# Mutations in a minibinder against shikimate kinase

Our target is shikimate kinase from Limosilactobacillus.

Target sequence: MKVVLVGFMGSGKTTVSRLLGQKMNLPVTDLDDVIVEQAGPIPVIFETNGETFFRQIEHDLLLECLNQEGILATGGGTPIREDNVAALTDDDALVVLLKANPETTVARVDNDPNRPLLKEDFSTKHVQEMIDARAEHYQNVCDMQIQTDAYTPDEIAEMIIREVVDREREVG

Starting binder sequence: MARRFRPKVFLVADHDEDGEQVVRIEVIVRYGGRERRFTFEAHVGDAEALRELRRLYRRLRREFRRLAR

The predicted pose of the binder on its target:
């Protein structure tokens, strides 16, 4: 991979990854889409086999995706598993953390009909706690962090491309 | 163990309290058994400062990757 996007749900990974693919003329892979394609709908996997089984499938497919060239968007929980952290840090891809305000995240989760039991505790505070619990994992894998509320998607894509080009020009 | 000491540097694009777009580098090192943190920041509108900041980031990243081997 050339660029890997990490970040919590609602952080803009899909929009930014598609824009990067267009601007760089590179294929775009979404890890959650690959999981759905290979193993079926993610909520069904969780319900039928549990989270541990899902995380193993996610890890196996992450390794396959990392062997390809292009832009990879990962799931919001992908960097939590230590094997995934190791895989991302051993790869030469630029790893970019996309951050969004907790209010943006809460709004997207509140509208998700697949999580009615969790929405009672799915406040801005709960989302902030989930983000804080993951912050160290994200920092351990990322080369670059972008607060997406401060920039347009085009500006974000241009900053990422600039860093890719700068890394390549180090040699010549 | 050679792997206990892991310096890190990463680039952060954000905004300040006035809403101005900023870029900073965050550097985390261990020296004398203690973790030390440094930040360097530039406003996006200051093209020269931003260019110098990115140069520093690339140099630190290259050196820290050599030390991690």
């Amino acid at each position: 991979m050339k660029v890997v996007l990490v970040g919590f749900m609602g952080s803009g990974k899909t929009t930014v990854s598609r824009l990067l693919g267009q601007k760089m003329n590179l294929p775009v892979t979404d890890l959650d889409d690959v999981i759905v394609e290979q193993a079926g709908p993610i909520p069904v996997i969780f319900e039928t086999n549990g989270e541990t089984f899902f995380r193993q499938i996610e890890h196996d497919l992450l390794l396959e995706c990392l062997n390809q060239e292009g832009i990879l968007a990962t799931g919001g929980g992908t960097p939590i598993r230590e094997d995934n952290v190791a895989a991302l840090t051993d790869d030469d891809a630029l790893v970019v953390l996309l951050k969004a305000n907790p209010e943006t995240t809460v709004a997207r989760v509140d509208n998700d009909p697949n999580r009615p039991l969790l929405k009672e505790d799915f406040s801005t505070k709960h989302v902030q706690e989930m983000i804080d619990a993951r912050a160290e994992h994200y920092q351990n894998v990322c080369d670059m962090q972008i607060q997406t509320d401060a920039y347009t998607p085009d500006e974000i894509a241009e900053m990422i491309i600039r860093e890719v080009v700068d890394r390549e020009r180090e040699v010549g | 163990m050679a792997r206990r000491f892991r310096p890190k540097v990463f680039l952060v694009a954000d905004h300040d309290e006035d809403g101005e777009q900023v870029v900073r580098i965050e550097v985390i090192v261990r020296y004398g058994g203690r973790e030390r943190r440094f930040t360097f920041e530039a406003h996006v509108g200051d093209a020269e400062a931003l260019r110098e900041l990115r140069r520093l980031y690339r140099r630190l990243r290259r050196e820290f990757r050599r030390l991690a081997r």

Every structure and binding outcome here is a computational prediction, and none has been measured.

Step 1. We begin with the binder mutations p.Phe10Ser/p.Val12Glu/p.Ala13Arg/p.Arg54Met, and predicted affinity decreases sharply. In the starting design, Ala13 in the first strand pairs its backbone with target Gln145 and Gln147 and nestles against target Ile146, Tyr151 and Met159. Arginine may crowd that spot, while its neighbours Phe10 and Val12 give up their hydrophobic side chains. The variant cannot be placed reliably, so this is inference, and we keep the starting design.

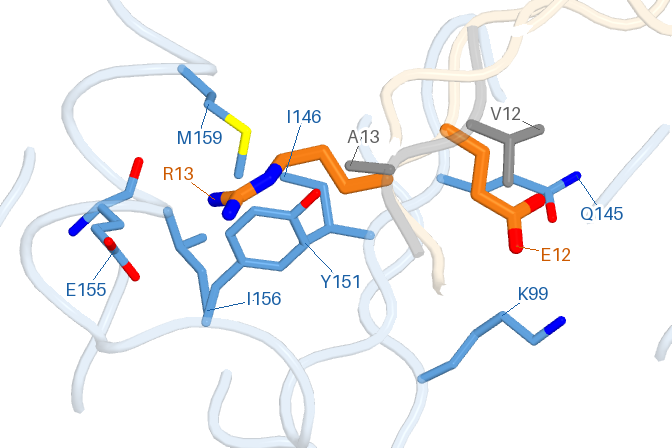
Here p.Ala13Arg/p.Val12Glu is overlaid on the earlier pose near target Gln145, Ile146, Tyr151 and Met159, with old side chains gray, new ones orange and target residues blue. These views use one predicted model apiece and draw its polar contacts as dashes; some don't hold up in repeat predictions, and the text doesn't count them.

Step 2. With p.Gln21Ile/p.Arg61Trp, the binder greatly underperforms the starting design in silico. Gln21, in its second strand, hydrogen-bonds to target Glu155 and the backbone of target Ala150, which an isoleucine side chain cannot do. On the helix, tryptophan removes a positive charge near target Arg167 but adds bulk. No dependable complex emerges to show which matters.

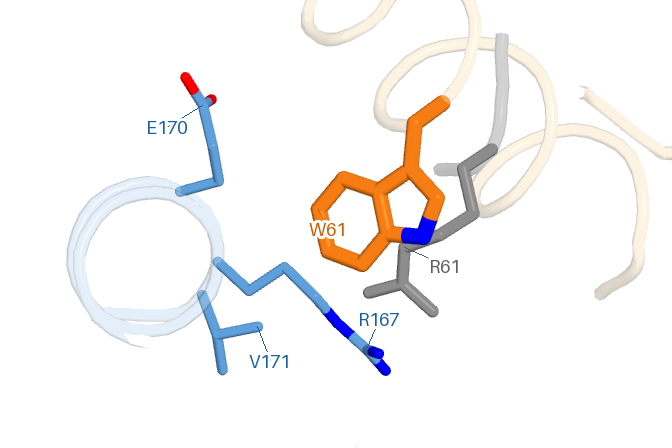
The mutation p.Arg61Trp is shown with target Arg167, Glu170 and Val171.

Step 3. Next comes p.Leu11Phe/p.Arg54Lys/p.Arg58Glu/p.Arg62Glu, and predicted affinity is lower. The binder's helix uses Arg58 and Arg62 for salt bridges to target Asp166 and Glu170. Reversing both charges plausibly turns attraction into repulsion, although the new arrangement is uncertain and the other two mutations cannot be judged separately.

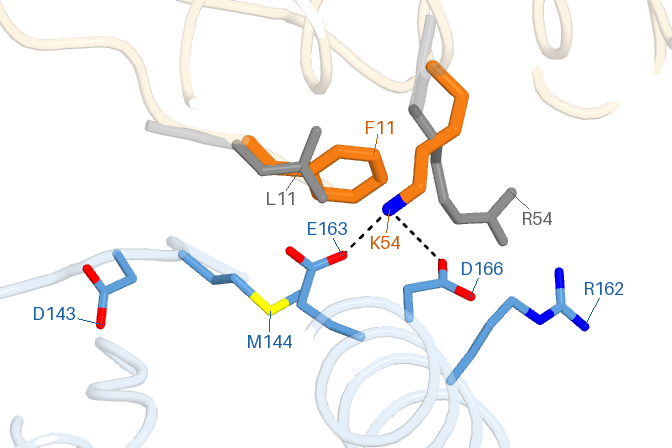
We see p.Leu11Phe/p.Arg54Lys beside target Met144, Arg162, Glu163 and Asp166.

Step 4. The combination p.Phe10Gln/p.Ala13Glu/p.Arg62Met is expected to hurt. Binder Gln10 gains hydrogen bonds to target Gln139, Cys142 and Gln145, and binder Tyr57 to target Glu163 and Arg167. Binder Glu13 keeps the strand pairing, though it brings a charge into largely hydrophobic surroundings. Meanwhile, the salt bridge to target Glu170 disappears, as do hydrogen bonds from binder Gln21 and Val22. The costs apparently outweigh the gains.

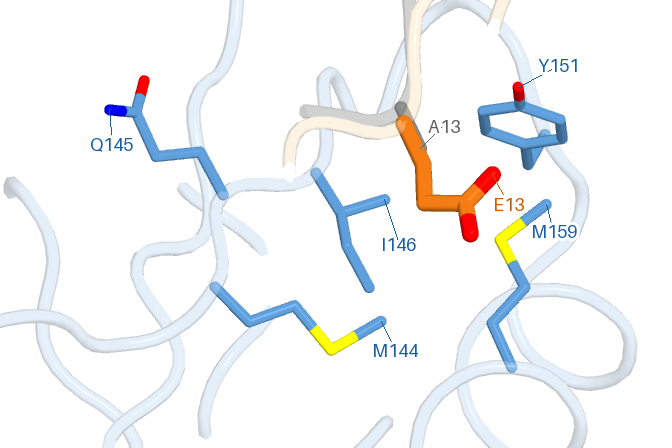
This view places p.Ala13Glu among target Ile146, Tyr151 and Met159.

Step 5. Still working from the starting design, we try p.Leu11Ala/p.Tyr57Gln, and predicted affinity is much lower. Binder Leu11 rests against target Met144, while Tyr57 reaches from the binder's helix to hydrogen-bond with the backbone of target Asp143. The smaller replacements may fall short of those partners, but we have no trustworthy structure to check.

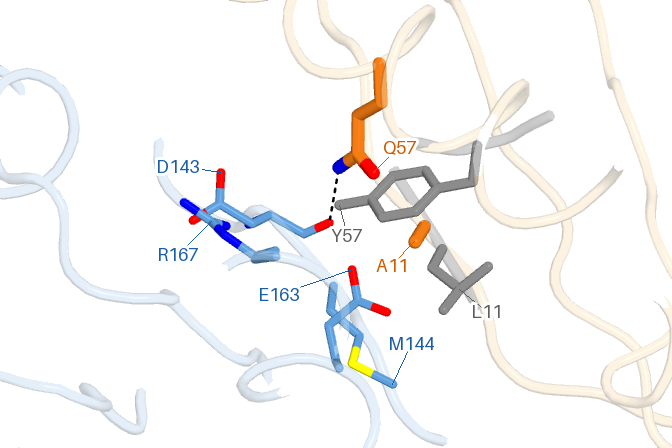
Target Asp143, Met144, Glu163 and Arg167 are drawn around p.Leu11Ala/p.Tyr57Gln.

Step 6. For p.Lys8Ser/p.Arg54Ala/p.Arg61Lys, predicted affinity decreases steeply, leaving no clear binding mode. Binder Lys8 hydrogen-bonds to the backbones of target Gln139 and Asn140, a distance serine may not span. Alanine at binder position 54 removes a like charge beside target Arg162, but probably sacrifices the packing there too.

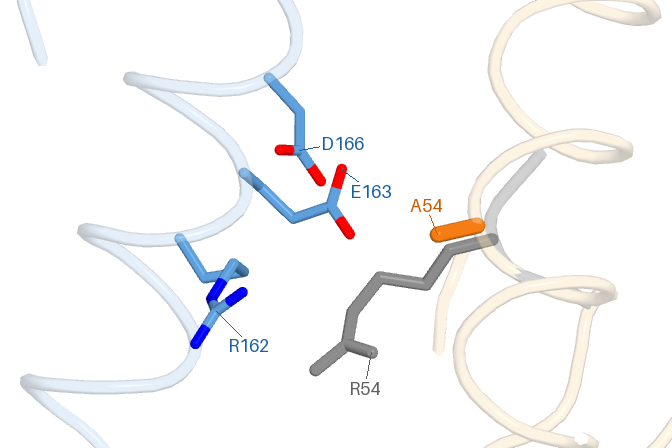
Laid onto the earlier pose, p.Arg54Ala appears with target Arg162, Glu163 and Asp166.

Step 7. Now we try p.Ala2Ser/p.Lys8His/p.Arg58Ala, which outperforms the starting design in silico. Binder His8 keeps the hydrogen bond to the backbone of target Gln139 and reaches target Cys142 in place of Asn140, so its ring may suit this site. Binder Ser2 makes no lasting contact. The salt bridge to target Asp166 and the packing against target Met144 are lost, so the contacts explain the gain only partly. All three mutations carry forward in the best design so far.

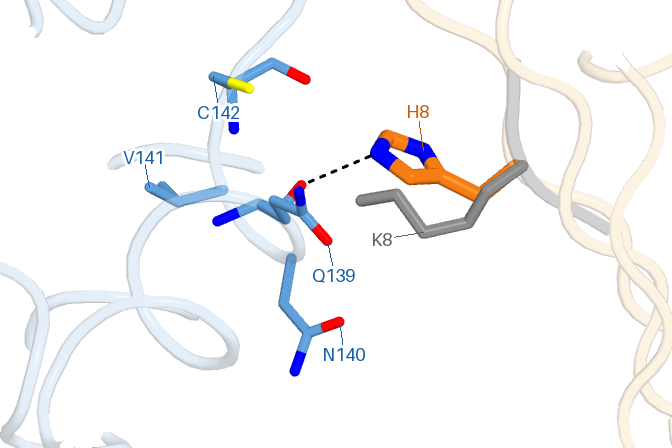
The close-up shows p.Lys8His with target Gln139, Asn140 and Cys142.

Step 8. Adding p.Leu11Arg/p.Asp14Phe to that design is expected to hurt badly. Both sit in the binder's first strand, where Leu11 pairs with target Asp143 and Gln145, and Asp14 lies against target Gln147. A long charged side chain and a bulky ring could disturb that pairing, though the variant's position is unresolved.

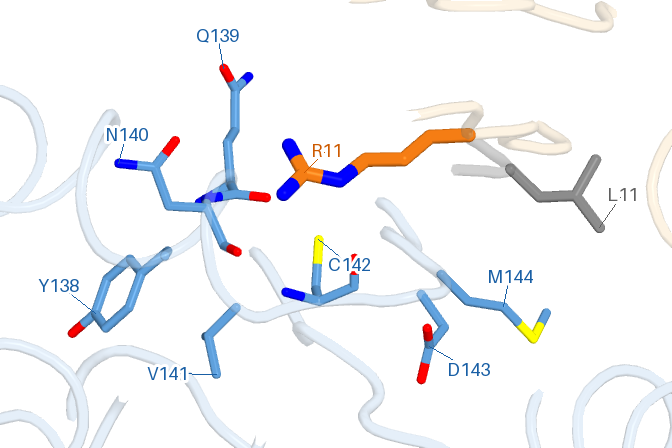
On the earlier pose, p.Leu11Arg is drawn near target Cys142, Asp143 and Met144.

Step 9. With p.Phe10Met/p.Ala13Glu/p.Arg69Met, predicted affinity is far lower than for the best design so far. Binder Phe10 now contacts target Gln139, Cys142, Asp143 and Gln145, a surface that flexible methionine may cover less well. Glutamate again puts a charge at binder position 13, while the terminal Arg69 has no steady contact to lose. Without a credible complex, we cannot apportion the blame.

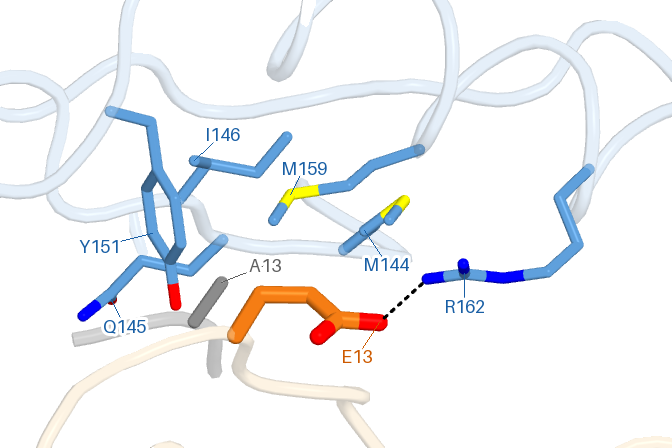
Here p.Ala13Glu appears alongside target Ile146, Tyr151, Met159 and Arg162.

Step 10. The helix mutations p.Ala58Pro/p.Arg62Ile/p.Arg65His underperform in silico by a wide margin. Proline tends to break helices, and isoleucine cannot preserve the salt bridge from binder Arg62 to target Glu170. Either could outweigh any relief of repulsion between binder Arg65 and target Arg167, but the new geometry is unclear.

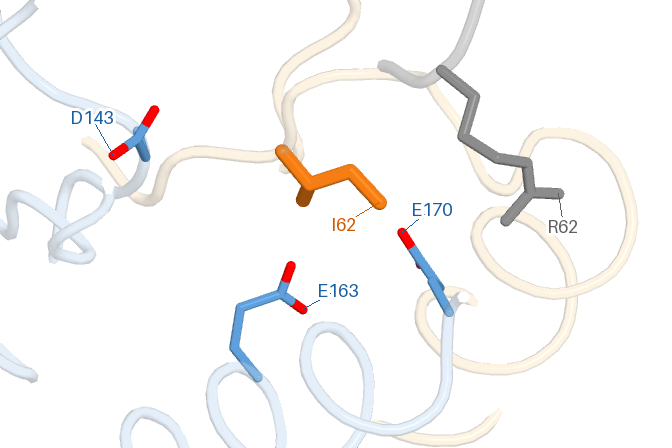
An overlay on the earlier pose shows p.Arg62Ile with target Asp143, Glu163 and Glu170.

Step 11. We turn to p.Phe10Glu/p.Val12Asn/p.Arg54Asp, and predicted affinity decreases greatly, with no reliable placement. The binder's strand loses two hydrophobic side chains that lie against target Gln145. Its Arg54 also forms a salt bridge with target Asp166 in the best design so far, and aspartate would probably repel that partner.

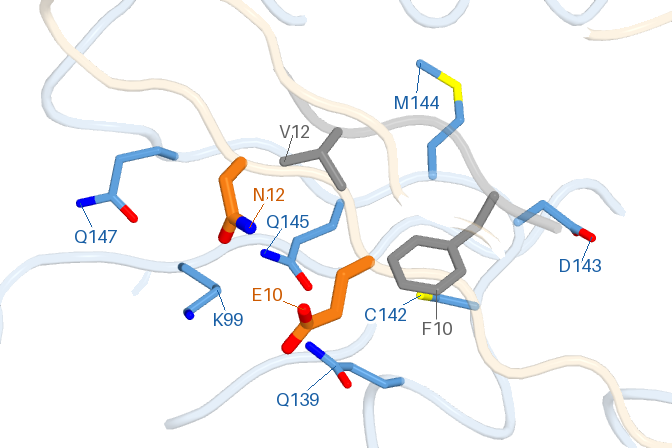
The pair p.Phe10Glu/p.Val12Asn is superimposed on the earlier pose near target Gln139, Asp143 and Gln145.

Step 12. The set p.Asp14Asn/p.Arg37Leu/p.Arg54Asn is expected to hurt substantially. Binder Asp14 contacts target Gln147 and Tyr151, and asparagine roughly preserves its shape. Arg37, in the binder's third strand, only grazes target Gln139. That makes loss of the salt bridge to target Asp166 a reasonable suspect, although no convincing structure confirms it.

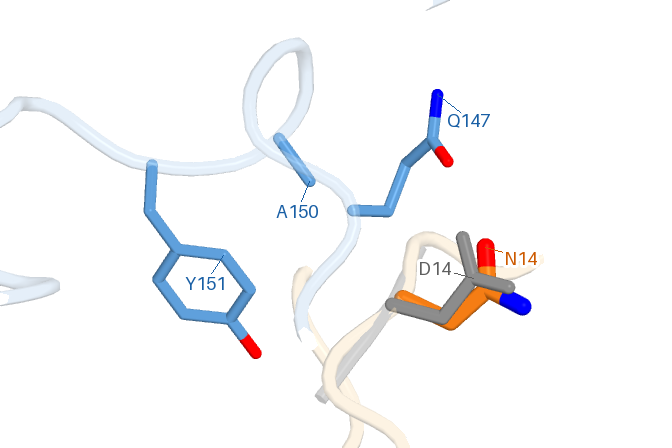
Target Gln147, Ala150 and Tyr151 accompany p.Asp14Asn, set onto the earlier pose.

Step 13. With p.Phe5Leu/p.His15Leu/p.Gln21Arg/p.Val44Gln, predicted affinity increases. Binder Arg21 retains contacts with target Ala150 and Tyr151 and turns the hydrogen bond to target Glu155 into a salt bridge. Gln44, in a binder loop, hydrogen-bonds to and leans on target Tyr151, which valine only brushes. Binder Leu15 still meets target Ala150, and binder Leu5 has no steady partner. The gains seem to offset contacts lost by binder Val22, Tyr57 and Arg62, though no mutation is tested alone. We keep all four.

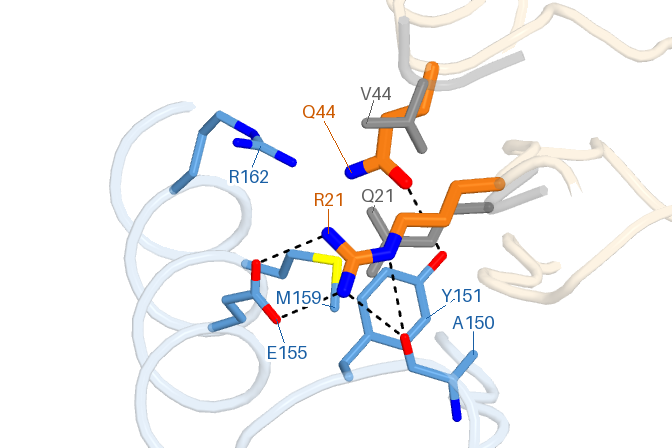
We see p.Gln21Arg/p.Val44Gln with target Ala150, Tyr151 and Glu155.

Step 14. On that background, p.Ala42Val/p.Arg54Lys is expected to help. Binder Lys54 keeps the salt bridges that arginine now makes with target Glu163 and Asp166, but no longer lies against the positive target Arg162. Less repulsion is a plausible explanation, even though binder Asp14 loses its backbone hydrogen bond to target Tyr151. Binder Val42 makes no consistent target contact but could act through the fold. Both mutations join the best design so far.

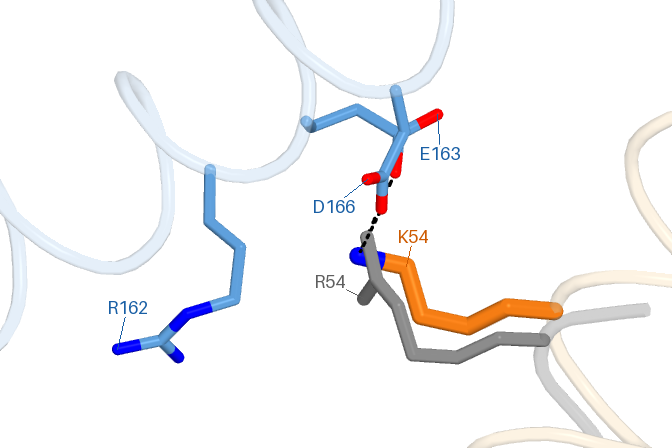
The mutation p.Arg54Lys is drawn with target Arg162, Glu163 and Asp166.

Step 15. The pair p.Leu11Met/p.Ala13Thr underperforms that design in silico. Strand pairing survives, and binder Met11, like the leucine it replaces, touches target Met144. However, binder Thr13 loses alanine's contact with target Ile146, and the helix loses both Lys54 salt bridges and the packing of Ala58 against target Glu170. Perhaps the new side chains nudge the helix away.

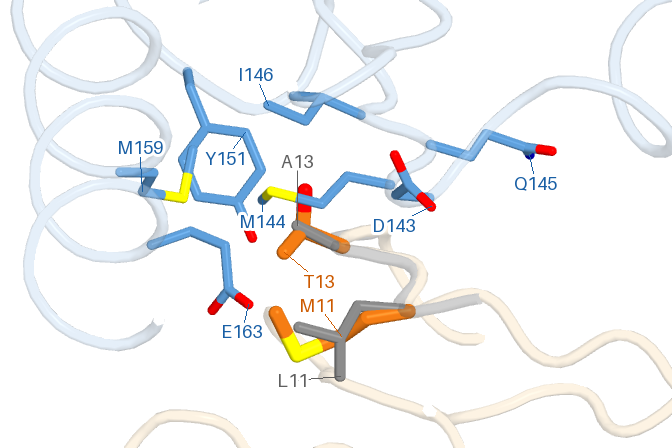
This view shows p.Ala13Thr/p.Leu11Met near target Met144, Ile146, Tyr151 and Met159.

Step 16. For p.Leu15Tyr/p.Arg21Glu/p.Gln44Met/p.Arg65Phe, predicted affinity is much lower. Binder Glu21 would face the like-charged target Glu155, methionine is a poor substitute for glutamine's hydrogen bond to target Tyr151, and phenylalanine cannot maintain binder Arg65's salt bridge with target Asp92. We infer this from the old contacts, since the variant finds no well-defined position.

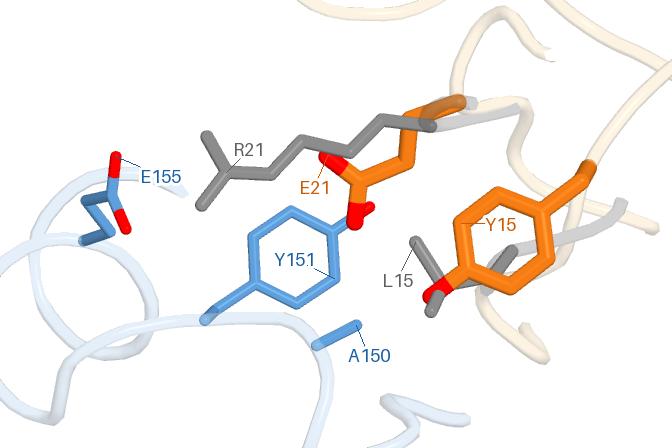
Overlaid on the earlier pose, p.Leu15Tyr/p.Arg21Glu appears with target Ala150, Tyr151 and Glu155.

The best design overall combines steps 7, 13 and 14, and its predicted affinity is far higher than that of the starting design.

Final binder sequence: MSRRLRPHVFLVADLDEDGERVVRIEVIVRYGGRERRFTFEVHQGDAEALRELKRLYARLRREFRRLAR

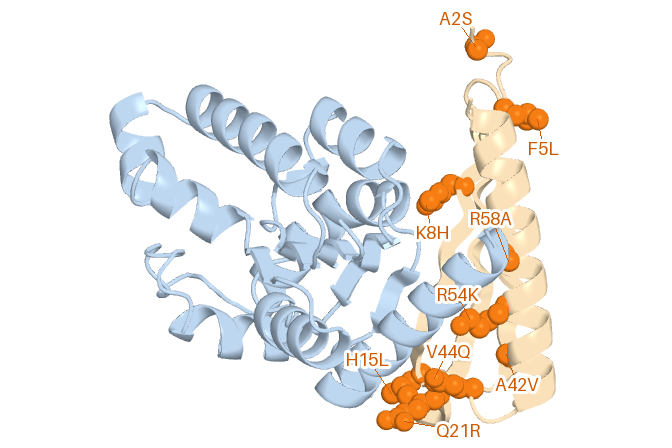
The whole final complex shows the target in pale blue and the binder in pale orange, with side chains that differ from the start as orange spheres.

So what does this target want? The predictions favor a binder strand that pairs, through positions 11 and 13, with the backbone of target Asp143, Gln145 and Gln147. Along that binder strand, they favor a hydrogen-bonding histidine at 8, hydrophobic Phe10, Leu11 and Val12, and a small alanine at 13. Around target Tyr151 and Glu155, they favor a positive side chain at binder position 21 and a hydrogen-bonding one at 44.

On the binder's helix, they favor positive charges facing acidic partners: in the final model, Lys54 meets target Glu163 and Asp166, Arg62 again meets target Glu170, and Arg65 meets target Asp92. They disfavor larger or charged residues at 13, acidic residues opposite the target's acids, loss of the positive charge at 54, and proline in the helix. Because every step changes several residues, each of these preferences remains an inference.